# Designing a minibinder against a tyrosine-type recombinase/integrase

The target is a tyrosine-type recombinase/integrase from Gammaproteobacteria, possibly a single domain of it. Its site is a helical surface with exposed hydrophobic side chains, bordered by basic residues and loops.

Target sequence: MRRMALNLSDQPAYLLAPEITLLLDNIADLRRRMLFDFLWNTGARINEALAVTPKDIVLDAVKPFVVLRTLKQRNLTAGRRGRPGKDTPVKRTLPLLDPGFVRRLRDHLATFTRYVTKPVWEISDDTARNWLKEALGNAQRAGMNFSIESITPHTFRHSFAMHLLYNRVYPKIMQSFMGHRDYKS

Starting binder, 67 residues: SLKEELEETKEELEELKERKDKKDEDEADFIMDFLIEIMEEAADEGNEKKFRKALEVLRILMKTFFQ

Computed backbone of the complex, before any changes:
Amino acid sequence: MRRMALNLSDQPAYLLAPEITLLLDNIADLRRRMLFDFLWNTGARINEALAVTPKDIVLDAVKPFVVLRTLKQRNLTAGRRGRPGKDTPVKRTLPLLDPGFVRRLRDHLATFTRYVTKPVWEISDDTARNWLKEALGNAQRAGMNFSIESITPHTFRHSFAMHLLYNRVYPKIMQSFMGHRDYKS
Amino acid sequence: SLKEELEETKEELEELKERKDKKDEDEADFIMDFLIEIMEEAADEGNEKKFRKALEVLRILMKTFFQ
């Protein structure tokens, strides 16, 4: 299977799963670590993650999930009909399929959450970006080298997308394209 | 224009999502939405090469997971 992400050379660079794991393991502050662990395991945009409250996270259901709210712009340039300065948030329910992440998230909520109505991370976008900058500085001083030069919160979303594409979605596409009905799908 | 083609593609994707014979693949759904985001960026930049590459992958996903 040809990897399409590298053929999209105009796209932001991304990290491989082992690189993400090394970066996360090098963040000593568990509250900070969990934010980036969340971005990696959900593909959330930073503003979506910073809006998540404990009420949005349902871990004791048969299938654990989180509700993310996305601000989508649909007709920004349609004058009055473009609804200037206004967009209705789009909610999406994201299943949490990694049991290890679910356990870490459950432990985090039990340990650090005081109010179920306030964001899990009560910080600004700028603060989250500073946390990442500090984490990268610490990792570099610890001798880690990453395959890309610029890592931002969006890098976690891109890395999540590429990880899914290459490790989960493309294999299913290849089974379909090969037309081998005798193979397990 | 790229923006016109983007809008047509988004409408097609929404129609496919409403069909009952859609395969239940949350991971593929995430990737398709991500590819739309890339196509939006490419259209804003006027970057046809980026747009076409993202569209190529999106078309494969749509054919594979919506039949």

At the start, binder helix 2 lies along the target from R157 to R168, and helix 3 rests against target V169, K172 and I173. Nothing here is measured at the bench: structures and effects on binding alike are computed. Each trial modifies the best design so far, called the incumbent, and is compared with it. All replacements are in the binder.

Trial 1. E25->Q/F34->L changes a loop glutamate that forms a salt bridge with target K172, and a helix 2 ring lying against target R157, H158, A161 and M162. In this variant, the binder's predicted hold on the target is far weaker. The binder cannot be placed reliably, so there are no new contacts to explain the loss, and neither replacement can be singled out.

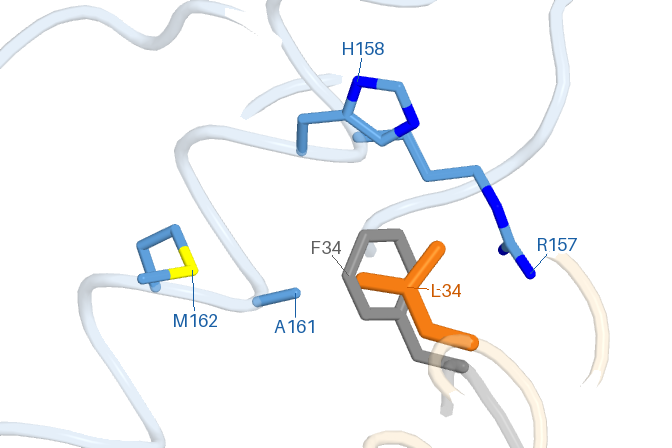
Binder F34->L beside target R157, H158, A161 and M162, with the old side chain gray, the new one orange and target residues blue. In every panel, a dashed line is a polar contact in that particular model; the description keeps to bonds found in a majority of the models.

Trial 2. F34->V alone removes the same ring from target R157, H158, A161 and M162. The computed outcome for engagement of the target is a large improvement, and the variant becomes the incumbent. Valine still meets R157, H158 and A161, and the binder resettles: its F30 reaches target R157, I31 reaches target V169, and E37 hydrogen-bonds to target H158, while some peripheral packing is lost. The compact side chain probably lets helix 2 seat more favorably.

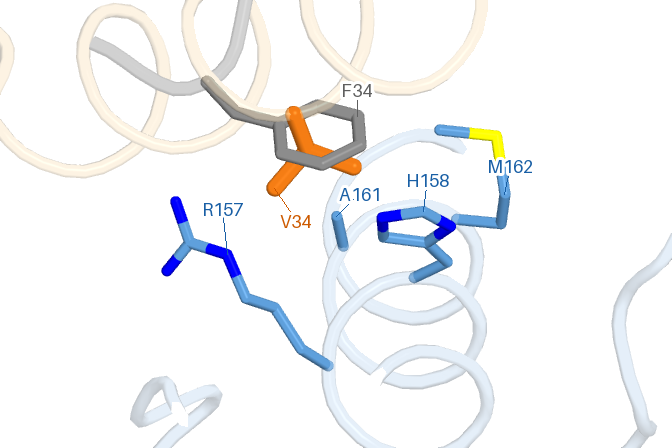
Binder F34->V beside target R157, H158, A161 and M162.

Trial 3. F30->Y/V57->L alters a helix 2 ring surrounded by target G43, R157, F160, A161 and L164, and a helix 3 valine touching target L165. Modelled binding is greatly diminished by the pair. Tyrosine keeps the ring's neighbors and hydrogen-bonds to the R157 backbone, and leucine adds target M4 and L8, but binder E27 loses its salt bridge to target K172. Burying a hydroxyl or fitting in extra bulk may cost more than the new contacts return, though the two effects cannot be separated.

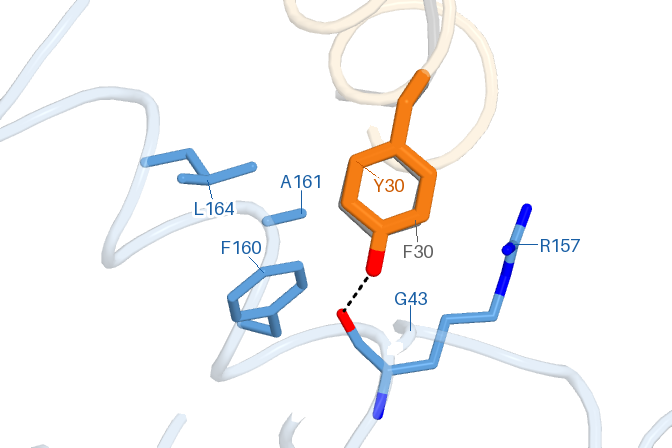
Binder F30->Y beside target G43, R157, F160, A161 and L164.

Trial 4. K49->L replaces a helix 3 lysine that pairs with the charge of target D10. The predicted binding call is essentially no change, and the incumbent stays. Leucine only grazes target Q11. The lost salt bridge seems to be worth little, as is common for charge pairs exposed to water.

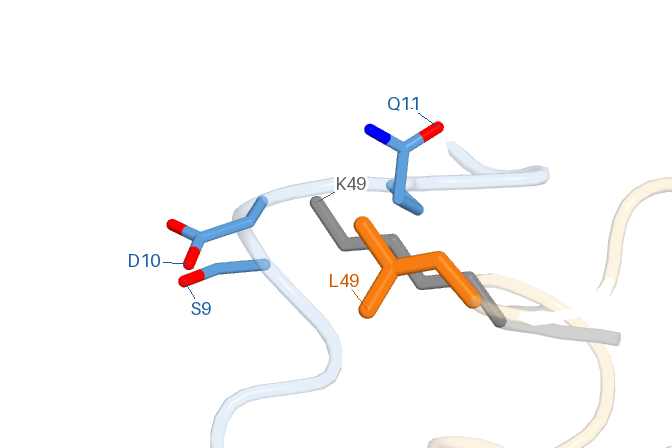
Binder K49->L beside target S9, D10 and Q11.

Trial 5. L35->A shortens a helix 2 leucine in marginal contact with target M162. Computed binding holds about steady versus the incumbent, which keeps L35. Alanine has no lasting contact with the target, and binder L61 comes off target L165. The bulk of L35 apparently contributes little in this arrangement.

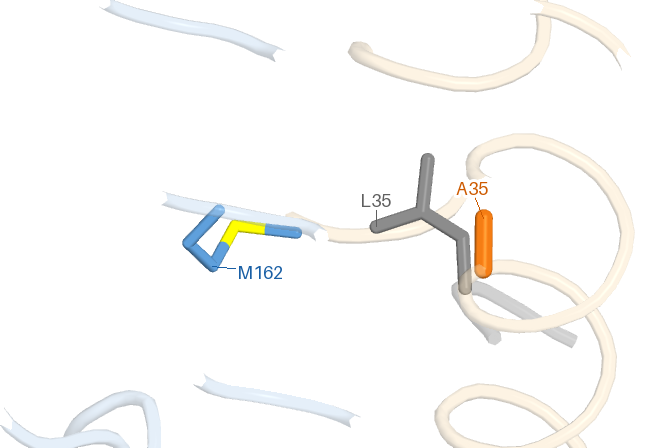
Binder L35->A beside target M162.

Trial 6. I31->V trims a helix 2 side chain nestled among target A161, L164, L165 and V169. In this variant, the binder's expected hold is about the same, and I31 stays. Valine retains A161 and L165 but falls short of the others. A branched hydrophobic group on that part of the patch appears to be enough.

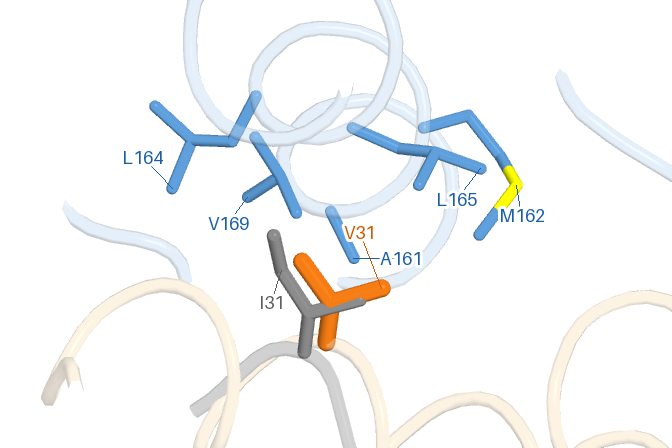
Binder I31->V beside target A161, M162, L164, L165 and V169.

Trial 7. E27->D/V34->I changes a helix 2 glutamate salt-bridged to target R168 and K172, and the valine against target R157, H158 and A161. The modelled outcome for engagement is a large loss. The binder moves, aspartate pairs only with R168, and target H158 loses both its packing with position 34 and its hydrogen bond to binder E37. Either the shorter acid or the larger hydrophobic side chain could be responsible on this evidence alone.

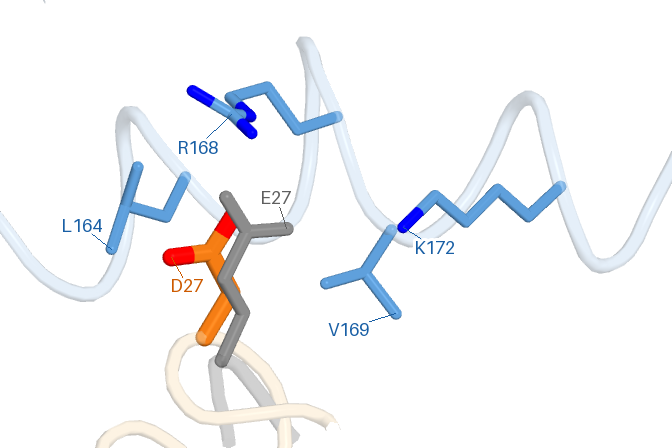
Binder E27->D beside target L164, R168, V169 and K172.

Trial 8. L61->Y/F65->H acts on helix 3, where L61 touches target L165 and F65 covers target V169 and I173. Predicted binding is diminished by the pair. Tyrosine reaches L165 and V169, but histidine finds no stable partner. As the binder shifts, its I31 leaves target A161 and V169, and E27 loses target K172 while gaining target L164. More polar rings may suit this hydrophobic surface poorly, though neither is tested alone.

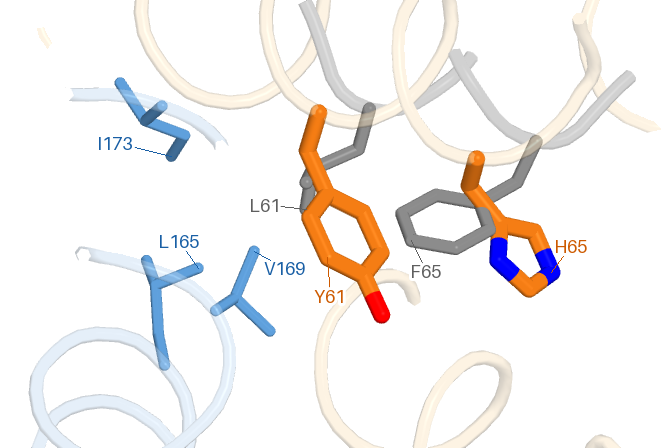
Binder L61->Y/F65->H beside target L165, V169 and I173.

Trial 9. E27->L puts a hydrophobic side chain in place of the glutamate paired with target R168 and K172. The computed binding call is a large loss. Leucine settles on target L164, and the repositioned binder gains a salt bridge from its K53 to target D10. These contacts seem a poor substitute for a negative charge beside the basic residues.

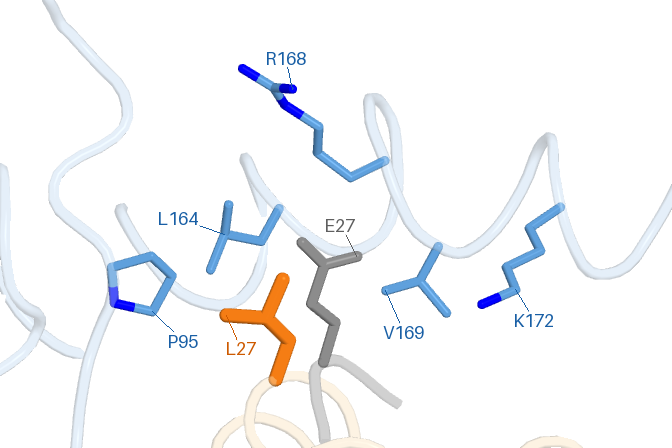
Binder E27->L beside target P95, L164, R168, V169 and K172.

Trial 10. E27->D, now alone, shortens the acid that bridges target R168 and K172. Modelled binding holds roughly steady versus the incumbent, so E27 stays. Aspartate keeps the salt bridge to R168 and gives up K172, suggesting that pairing with R168 suffices here. It also points to V34->I, alone or in combination with the aspartate, as the likely source of the loss in trial 7.

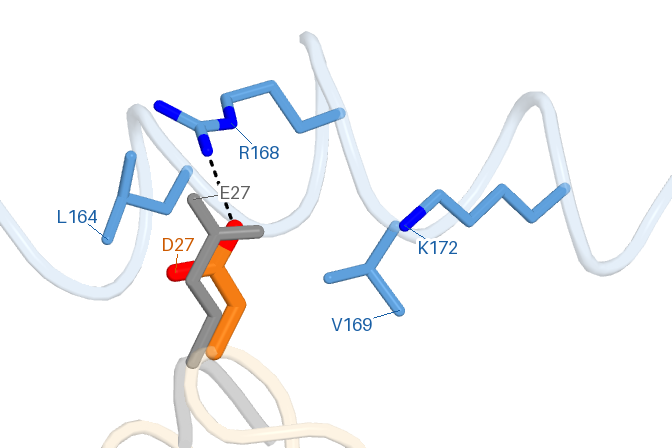
Binder E27->D beside target L164, R168, V169 and K172.

Trial 11. E25->D/K50->Q changes the loop acid paired with target K172 and a helix 3 lysine with no persistent target contact. In this variant, the binder's predicted hold is stronger, and both replacements join V34 in the new incumbent. Aspartate keeps the salt bridge, while glutamine lies against target P12 and hydrogen-bonds to the backbone of target A13. The binder shifts, bringing its I38 onto P12 and its E41 into a hydrogen bond with target H154, at the expense of contacts including that of E37 with target H158. The new attachment to the target loop plausibly helps, but neither replacement is isolated.

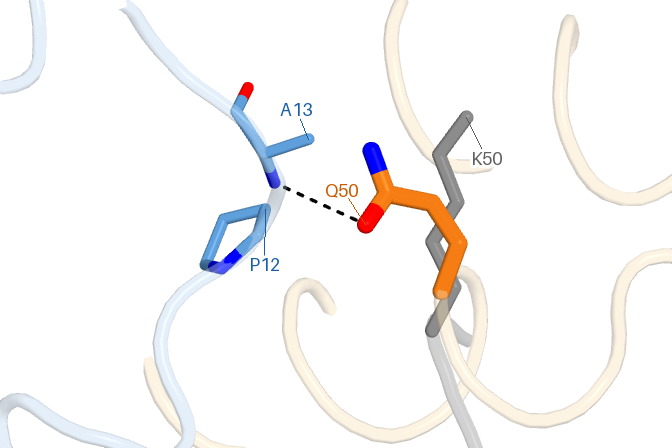
Binder K50->Q beside target P12 and A13.

Trial 12. K23->P/E27->A replaces a loop lysine that has no regular target partner, and the glutamate that now touches target L164 as well as bridging R168 and K172. The expected outcome for engagement is a large loss. Proline gains no lasting contact, alanine merely brushes target V169, and binder E41 loses its packing against target H154. Removing the acid is the likelier cause given trial 9, although proline may also constrain the loop.

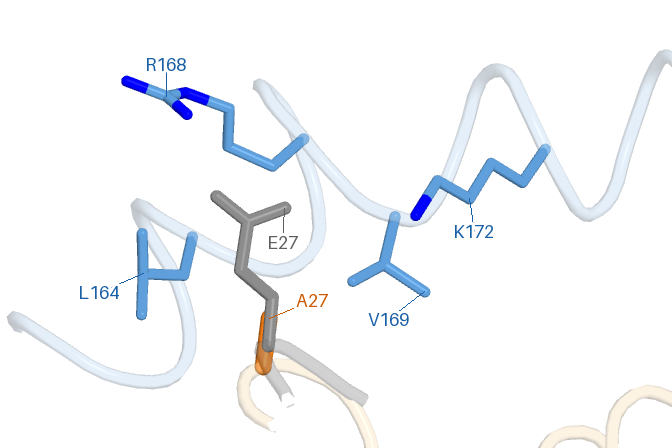
Binder E27->A beside target L164, R168, V169 and K172.

Trial 13. I38->L moves the branch point of a helix 2 side chain touching target P12 and H158. Computed binding is diminished by it. Leucine keeps only H158, binder E41 parts from target H154, and binder Q50 loses its hydrogen bond to target A13. The two side chains are the same size, so shape probably matters for reaching P12 and supporting the nearby polar contacts.

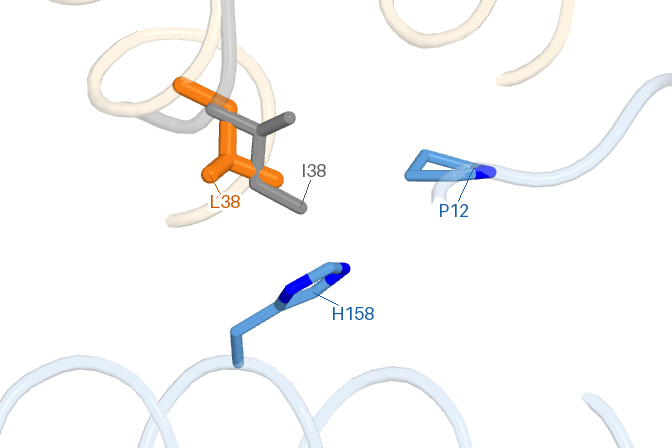
Binder I38->L beside target P12 and H158.

Trial 14. L35->Q puts an amide in place of a leucine that now just skims target P12. The predicted binding call is a loss. Glutamine lightly touches target M162, while binder I38 leaves P12 and binder E41 leaves target H154. Since alanine is tolerated in the earlier incumbent, the cause may be indirect, with a long polar group disturbing how helix 2 sits in the present one.

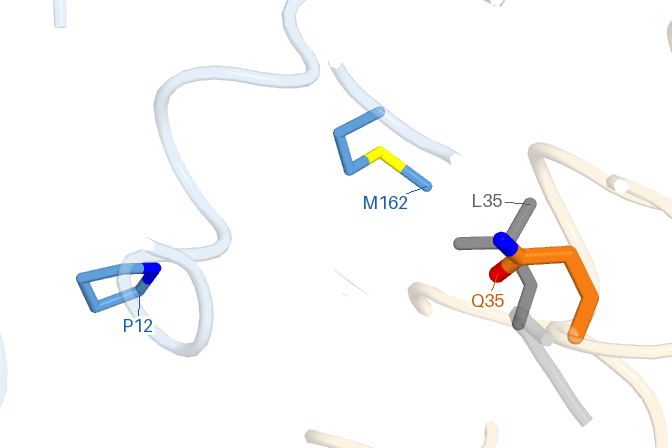
Binder L35->Q beside target P12 and M162.

Trial 15. D25->N/I38->V neutralizes the acid paired with target K172 and shortens the side chain on target P12 and H158. Modelled binding deteriorates versus the incumbent. Asparagine has no consistent target contact and valine meets only H158, although binder E37 gains a hydrogen bond to target H154. The missing salt bridge, the missing P12 contact or both could account for the result.

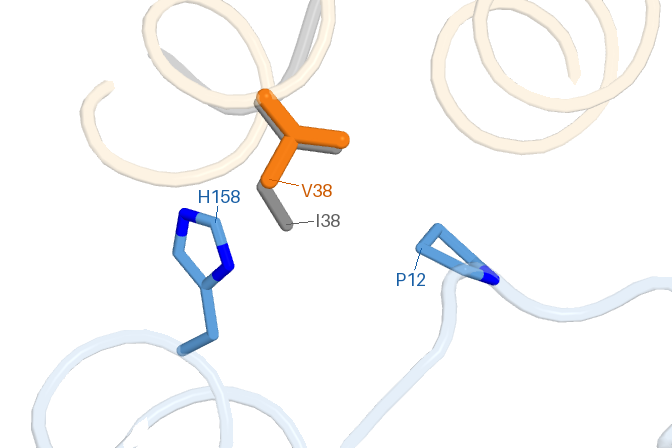
Binder I38->V beside target P12 and H158.

Trial 16. E27->L is tried in the current incumbent, where the glutamate rests on target L164 and R168 and forms salt bridges with R168 and K172. In this variant, the binder's computed hold is weaker. Leucine lies against target L164, R168 and V169 but cannot pair with a charge. As in trial 9, hydrophobic contact apparently does not make up for the acid.

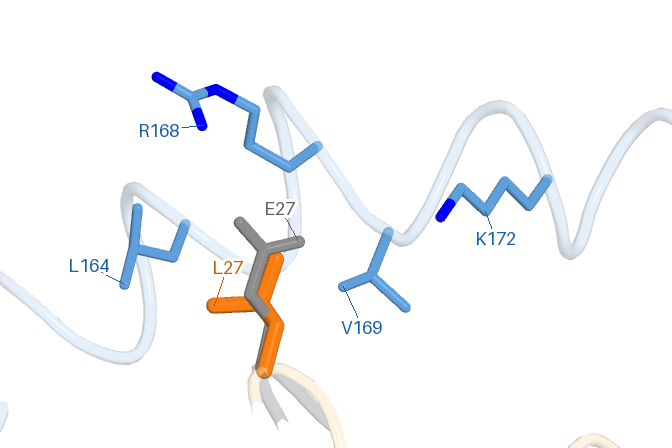
Binder E27->L beside target L164, R168, V169 and K172.

Trial 17. K53->L replaces a helix 3 lysine stretched along target D10, Q11 and P12. The predicted outcome for engagement is a loss. Leucine touches only D10, binder Q50 loses its hydrogen bond to target A13, and packing against target H154 and L164 thins. The long, flexible lysine probably follows this polar loop better than a branched hydrophobic side chain does.

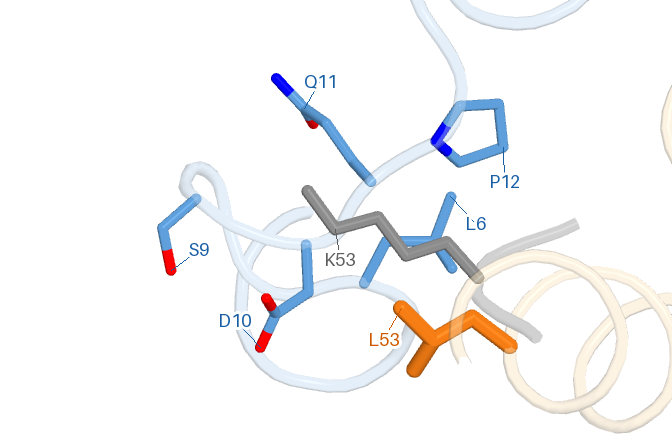
Binder K53->L beside target L6, S9, D10, Q11 and P12.

The best design overall comes from trial 11 and carries E25->D/F34->V/K50->Q. It is predicted to bind far better than the start, and its interface is modelled with confidence.

Final binder: SLKEELEETKEELEELKERKDKKDDDEADFIMDVLIEIMEEAADEGNEKQFRKALEVLRILMKTFFQ

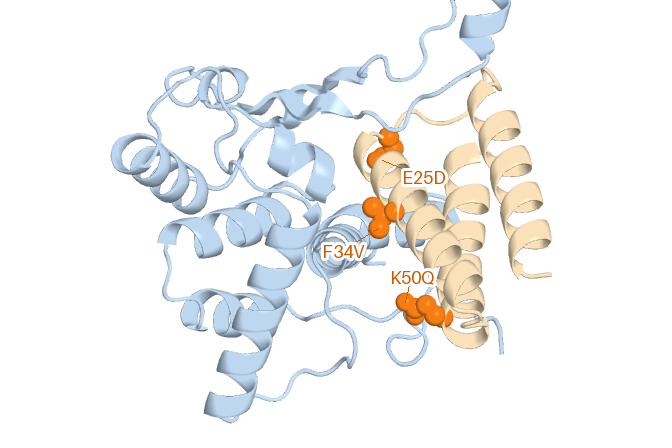
The final complex, with the target pale blue, the binder pale orange and the side chains of E25->D/F34->V/K50->Q as orange spheres.

For this target, the predictions favor a closely fitted hydrophobic center. Binder F30, I31 and V34 cover the surface around target A161, while I60, L61, T64 and F65 cover target V169 and I173. Compact valine at 34 gives the clearest gain, position 31 accepts isoleucine or valine, and isoleucine is preferred at 38, where it spans target P12 and H158.

At the edges, the predictions favor charged and polar partners. Binder position 27 needs an acid, either glutamate or aspartate, facing target R168. An acid at 25 facing target K172 and glutamine at 50 against the target P12–A13 loop are also favored, though only on the evidence of paired replacements. Lysine suits position 53 along the same loop, and the final model places binder E37 against target R45 and R157 and binder E41 against target H154.

The predictions argue against removing the charge at binder position 27, placing glutamine at 35, or using leucine at 38 or 53. With less certainty, because they appear only in paired trials, they also disfavor leucine or isoleucine at 34, neutral amides at 25, valine at 38, leucine at 57, and polar rings at 30, 61 and 65.